Client: A helix-borne tryptophan stands out in this otherwise loop-rich site on a Kineococcus type II toxin-antitoxin HicA family toxin.

The target: MAGTTPADDARFDRLRKLAKAKGWTLEAPTKRHPGYLLTSGKPGEKDARIAFGAAGPVLTLAEVESWLQDLPRA

My starting antibody Fv: VH: EVKLQESGAELVKPGASVKLSCKASGYTITSHSMDWVKQRPGQGLEWIGNIYPDIDLLNYNEKFKNKATLTVDTSSSTAYMQLSSLTSDDSAVYYCARAYGPGYTGGGNLLAFWGQGTSVTVSS VL: DIVMTQSQKFMSTSVGDRVSITCKASQNIHNSLSWYQQKPGKSPKPLIYWASRRYTGVPDRFTGSRSGTDFTLTISNVQSEDLADYFCEQQRLSPATFGAGTKLELK

How do they meet?

Consultant: Every structure and binding effect here is inferred by computation, not observed. H: and L: mark the antibody's heavy and light chains, target residues have no prefix, and numbering is sequential along each chain. CDR-L3 lies against that tryptophan, Trp67, and hydrogen-bonds to the backbone at Ile50 and Phe52. CDR-H2 and CDR-H3 cover the loops around His33 and Pro57. Each variant is compared with the working design, the best so far.

Client: Rate L:Ser94→Arg: helps, hurts, or neutral?

Consultant: It is predicted to hurt badly. This CDR-L3 serine rests on Phe52 and bonds to the Ile50 backbone through both its own backbone and its hydroxyl. With arginine, no reliable pose emerges. A long, charged side chain probably cannot fit so close to the target's main chain.

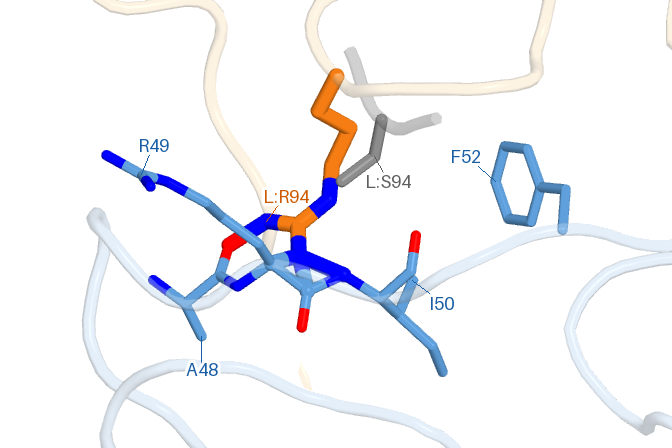
L:Ser94→Arg near Arg49, Ile50 and Phe52, with the old side chain gray, the new one orange and target residues blue. These views use one predicted model apiece and draw its polar contacts as dashes; the text follows the consensus of the predictions, so the two can differ.

Client: True or false: the L:Ser94→Asn variant binds less tightly than the working design.

Consultant: True, far less tightly by prediction, and again the pose is uncertain. Asparagine can hydrogen-bond too, so serine's size and geometry seem to matter beyond its polarity.

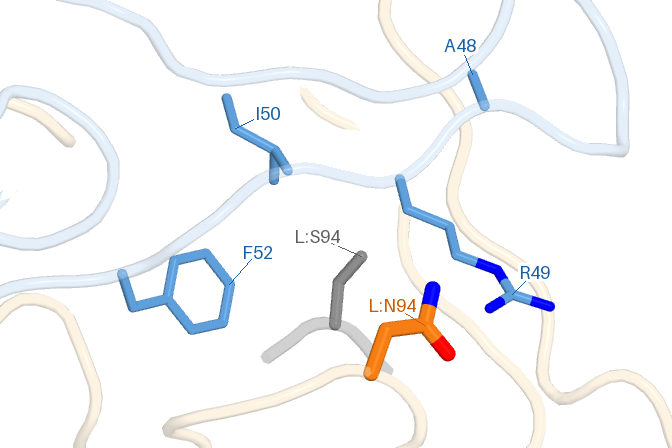
L:Ser94→Asn near Arg49, Ile50 and Phe52.

Client: Judge the H:Tyr104→Thr variant: does binding drop?

Consultant: No, predicted binding climbs. The CDR-H3 tyrosine lies against Pro34 and Val58, whereas threonine finds no lasting contact. Elsewhere, L:Ser94 gains a backbone hydrogen bond to Arg49. Removing the bulky ring may let the antibody settle better. This becomes the working design.

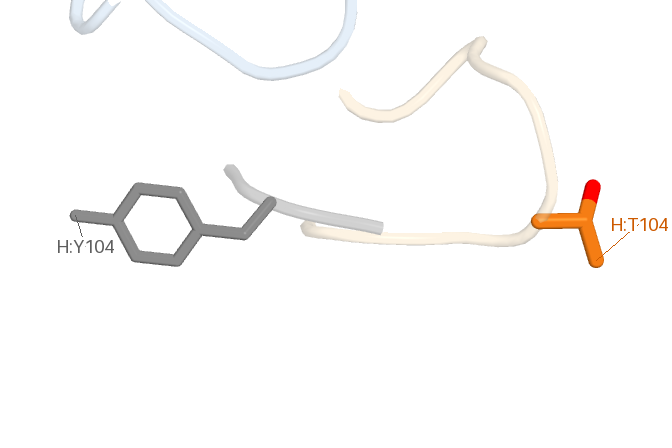
H:Tyr104→Thr, with the old binder laid onto the new pose and no target residue close enough to draw.

Client: Does H:Ile55→Leu + H:Gly103→Pro + L:His30→Arg weaken or strengthen the grip?

Consultant: It strengthens the modelled grip. In CDR-H2, leucine keeps isoleucine's contact with His33 and trades Arg32 for Val58. In CDR-H3, proline grazes the loop from Ala55 to Val58, where glycine has no stable contact. In CDR-L1, arginine turns histidine's hydrogen bond with Asp70 into a salt bridge. This variant cannot apportion the credit, and all three mutations carry forward.

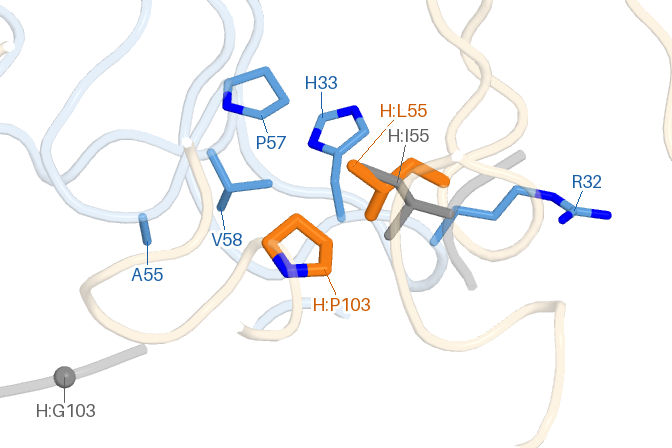
H:Ile55→Leu and H:Gly103→Pro near Arg32, His33, Ala55, Pro57 and Val58.

Client: How would you rate L:Arg92→Lys?

Consultant: As very harmful to predicted binding. Lysine keeps this CDR-L3 arginine's backbone bond to Phe52, packing on Trp67 and salt bridge to Asp70, even adding a backbone bond to Trp67. Elsewhere, contacts shift: among the losses are the hydrogen bonds from H:Asn109 to Gly53 and from the L:Ser94 hydroxyl to Ile50. Arginine's flat, branched tip may hold an alignment that charge alone cannot.

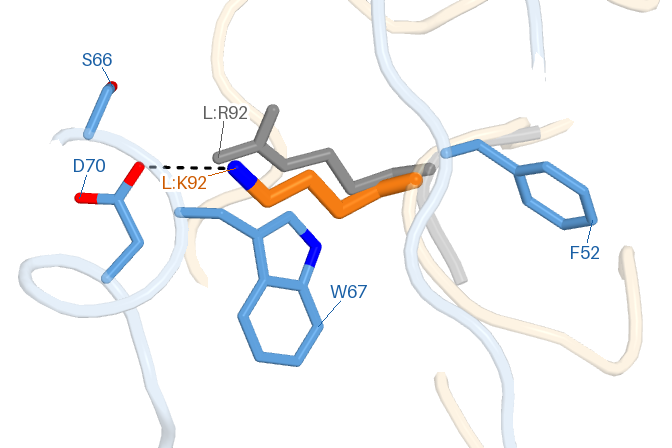
L:Arg92→Lys near Phe52, Ser66, Trp67 and Asp70.

Client: True or false: H:Pro103→Val loosens binding.

Consultant: True, the computed loss is large. Valine still brushes Ala55 and Val58 but not Gly56 or Pro57, while H:Gly108 gains a backbone bond to Ala54. Such slight contacts explain little; proline's ring may matter because it restricts the shape of CDR-H3.

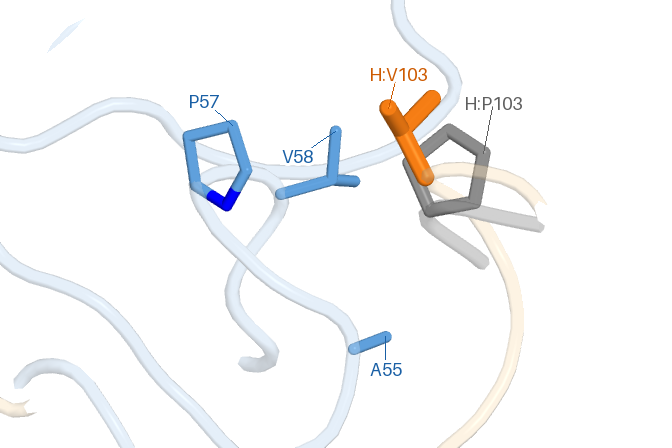
H:Pro103→Val near Ala55, Pro57 and Val58.

Client: Does binding drop with L:Trp50→Gln + L:Arg92→Trp + L:Leu93→Ile?

Consultant: Yes, the prediction drops sharply. Glutamine in CDR-L2 still meets Ala54. The new tryptophan keeps the Phe52 backbone bond and Trp67 packing but cannot form a salt bridge with Asp70. Isoleucine retains leucine's contacts with Trp24 and Trp67 but loses Arg49. The missing charge pair is a plausible cause, though no mutation is isolated.

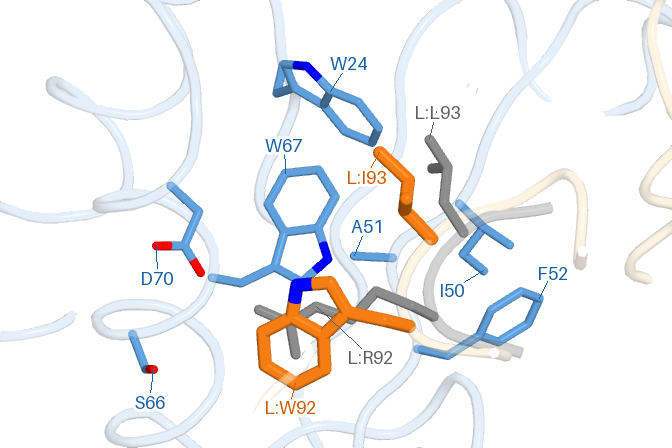
L:Arg92→Trp and L:Leu93→Ile near Trp24, Phe52, Trp67 and Asp70.

Client: Would H:Tyr52→His + H:Leu55→Ile + H:Leu57→Phe weaken or strengthen the hold?

Consultant: It is expected to weaken it greatly, and no dependable pose remains. In the working design, these CDR-H2 residues form a largely nonpolar surface: H:Tyr52 against Pro57, H:Leu55 against His33 and Val58, and H:Leu57 against Ile50 and Pro57. Reshaping them together may spoil that fit.

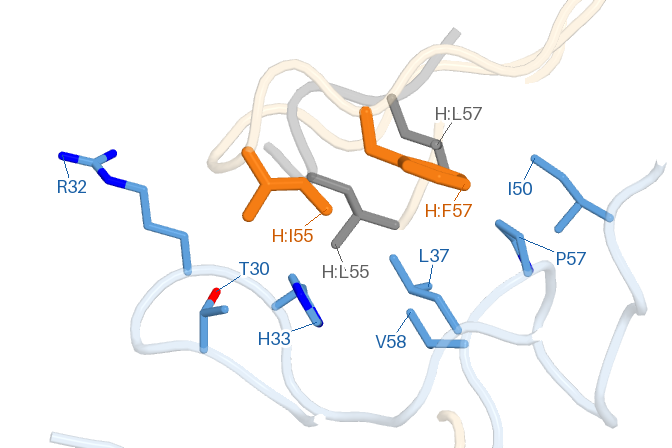
H:Leu55→Ile and H:Leu57→Phe near His33, Ile50, Pro57 and Val58.

Client: Rate L:Trp50→His: helpful, harmful, or neutral?

Consultant: Helpful, according to the prediction. Tryptophan simply leans on Ala54, while the smaller histidine hydrogen-bonds to its backbone. Alanine offers little side chain to pack against, so a polar partner for its main chain plausibly suits it better. The working design takes this mutation.

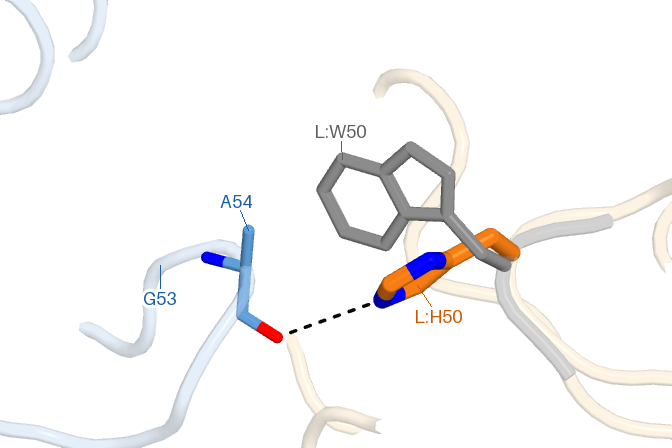
L:Trp50→His near Gly53 and Ala54.

Client: True or false: the L:Ser94→Phe variant binds less tightly.

Consultant: True, modelled binding is much weaker. The ring presses on Ile50 and Phe52, but serine's hydrogen bonds to Arg49 and Ile50 vanish, as does the salt bridge from L:Asp1 to Arg49. As with arginine and asparagine, extra bulk seems to prevent a close approach.

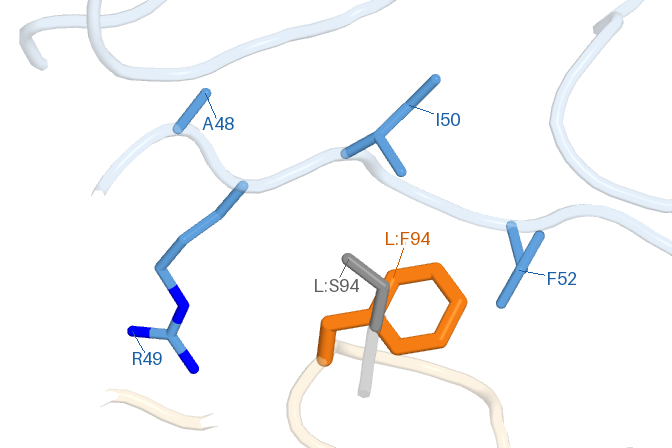
L:Ser94→Phe near Arg49, Ile50 and Phe52.

Client: Judge H:Asp56→Asn: does binding fall?

Consultant: No, predicted binding holds steady. Both residues rest against Arg32. The starting design has a salt bridge here, but the working design does not, which may explain why the charge is dispensable. Aspartate stays.

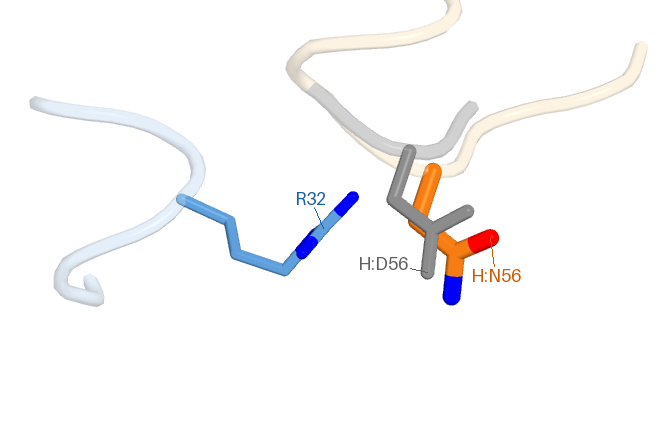
H:Asp56→Asn beside Arg32.

Client: Can you tell me whether H:Pro103→Gly weakens or strengthens the grip?

Consultant: It weakens the computed grip severely. Proline's light touch on the target goes, and so do the contacts of H:Leu57 with Ile50, H:Thr104 with Pro34, and L:His50 with Ala54. This reversion isolates proline's value in the working design. Together with the valine result, it suggests that a stiff loop keeps other residues in place.

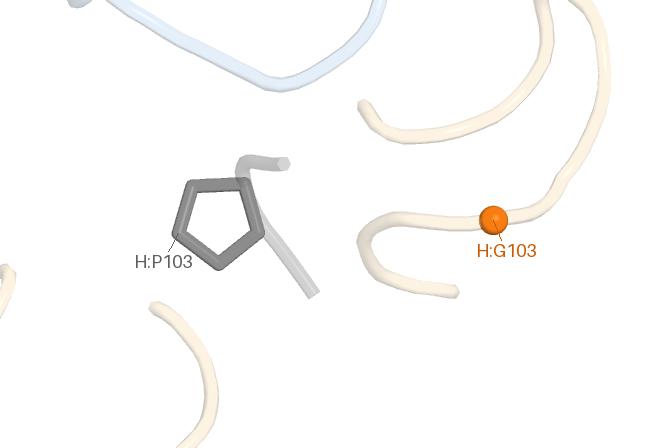
H:Pro103→Gly, with the old binder laid onto the new pose and no target residue near enough to draw.

Client: Rate H:Leu55→Gly + H:Asp56→Ser + L:Gln91→Phe.

Consultant: It hurts predicted binding heavily. Glycine gives up His33 and Val58, serine still meets Arg32, and phenylalanine in CDR-L3 adds Gly56 to glutamine's contact with Phe52. Elsewhere, H:Tyr52 leaves Pro57, H:Leu57 swaps Ile50 for Leu37, and H:Lys65 leaves Lys46. The heavy chain appears to shift, though which mutation drives that is unclear.

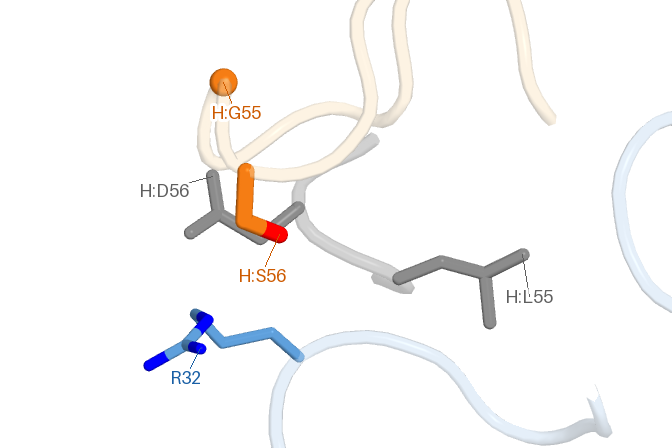
H:Leu55→Gly and H:Asp56→Ser near Arg32, with the old binder laid onto the new pose.

Client: True or false: H:Asp56→Gln + H:Thr104→Ile + L:Leu93→Asp binds less tightly.

Consultant: True, by a wide predicted margin, with no trustworthy pose. The original residues touch Arg32, Pro34, and the cluster of Trp24, Arg49 and Trp67, respectively. Putting a charge against those tryptophans is the likeliest problem, but the other mutations may contribute.

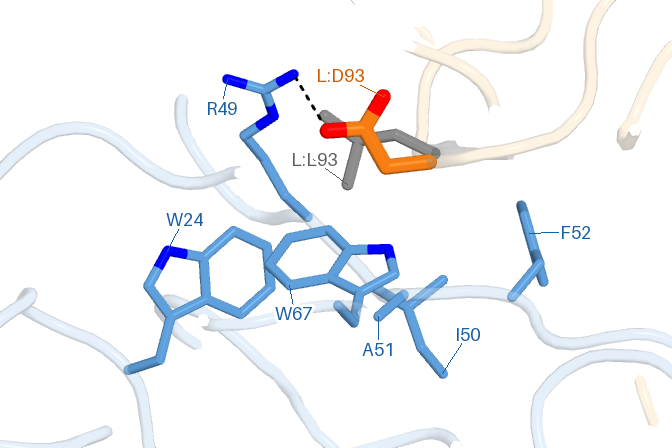
L:Leu93→Asp near Trp24, Arg49 and Trp67.

Client: Judge H:Leu55→Ile + L:Arg30→His + L:Arg92→Tyr: does binding drop?

Consultant: Yes, it is predicted to drop steeply. Isoleucine keeps His33 but loses Val58. Histidine and tyrosine both hydrogen-bond to Asp70, replacing the arginines' salt bridges, and L:Arg30's bond to Ser66 disappears. Tyrosine still meets Phe52 and Trp67. Neutral partners may serve Asp70 less well, though the combination prevents firm attribution.

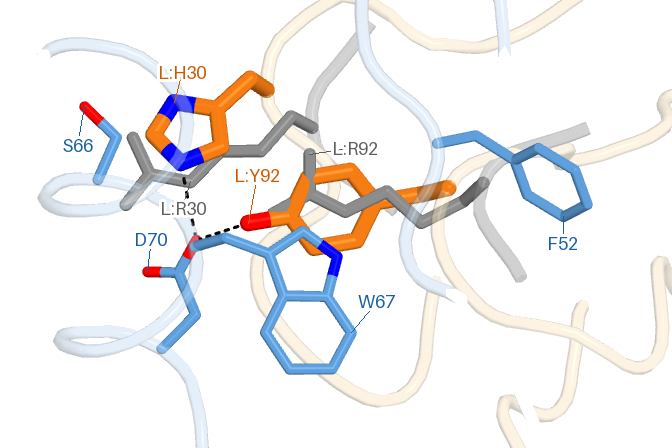
L:Arg92→Tyr and L:Arg30→His near Phe52, Ser66, Trp67 and Asp70.

Client: Does H:Tyr52→Phe + H:Asn109→Ala + L:Arg30→Leu weaken or strengthen the grip?

Consultant: It weakens the predicted grip markedly, and the pose is unreliable. The tyrosine lies on Pro57, the CDR-H3 asparagine skims Phe52, Ala55 and Gly56, and the arginine bonds to Ser66 and Asp70. Each mutation removes a polar group, and leucine cannot pair with Asp70, but their separate effects are unknown.

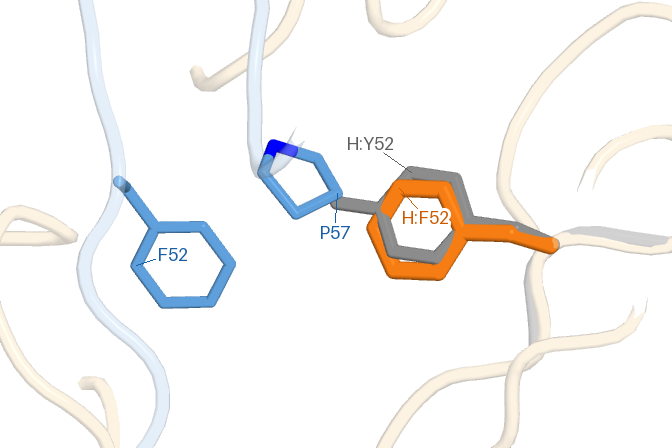
H:Tyr52→Phe near Phe52 and Pro57, with the variant laid onto the earlier design's pose.

Client: Which design comes out best?

Consultant: The one carrying H:Ile55→Leu + H:Gly103→Pro + H:Tyr104→Thr + L:His30→Arg + L:Trp50→His. It is predicted to bind far better than the start, with a confidently modelled interface.

Its sequence: VH: EVKLQESGAELVKPGASVKLSCKASGYTITSHSMDWVKQRPGQGLEWIGNIYPDLDLLNYNEKFKNKATLTVDTSSSTAYMQLSSLTSDDSAVYYCARAYGPPTTGGGNLLAFWGQGTSVTVSS VL: DIVMTQSQKFMSTSVGDRVSITCKASQNIRNSLSWYQQKPGKSPKPLIYHASRRYTGVPDRFTGSRSGTDFTLTISNVQSEDLADYFCEQQRLSPATFGAGTKLELK

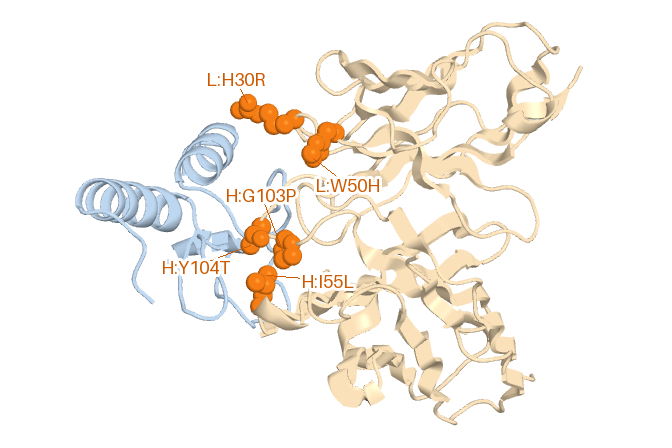
The whole final complex, with the target pale blue, the binder pale orange and side chains that differ from the start as orange spheres.

Client: So what does this target want from a binder?

Consultant: The predictions favor a CDR-L3 held close to the backbone from Arg49 to Phe52, with small, hydroxyl-bearing L:Ser94, and with L:Arg92 lying on Trp67 and pairing with Asp70. They also favor hydrogen-bonding L:His50 at Ala54, rigid H:Pro103, and compact H:Thr104 near Pro34.

With less certainty, since the evidence comes from combined mutations, they favor L:Arg30 at Asp70, nonpolar L:Leu93 against Trp24 and Trp67, and H:Tyr52, H:Leu55 and H:Leu57 covering His33, Ile50, Pro57 and Val58. The charge on H:Asp56 appears optional. They argue against enlarging L:Ser94, replacing H:Pro103 with glycine or valine, and treating lysine as a stand-in for L:Arg92.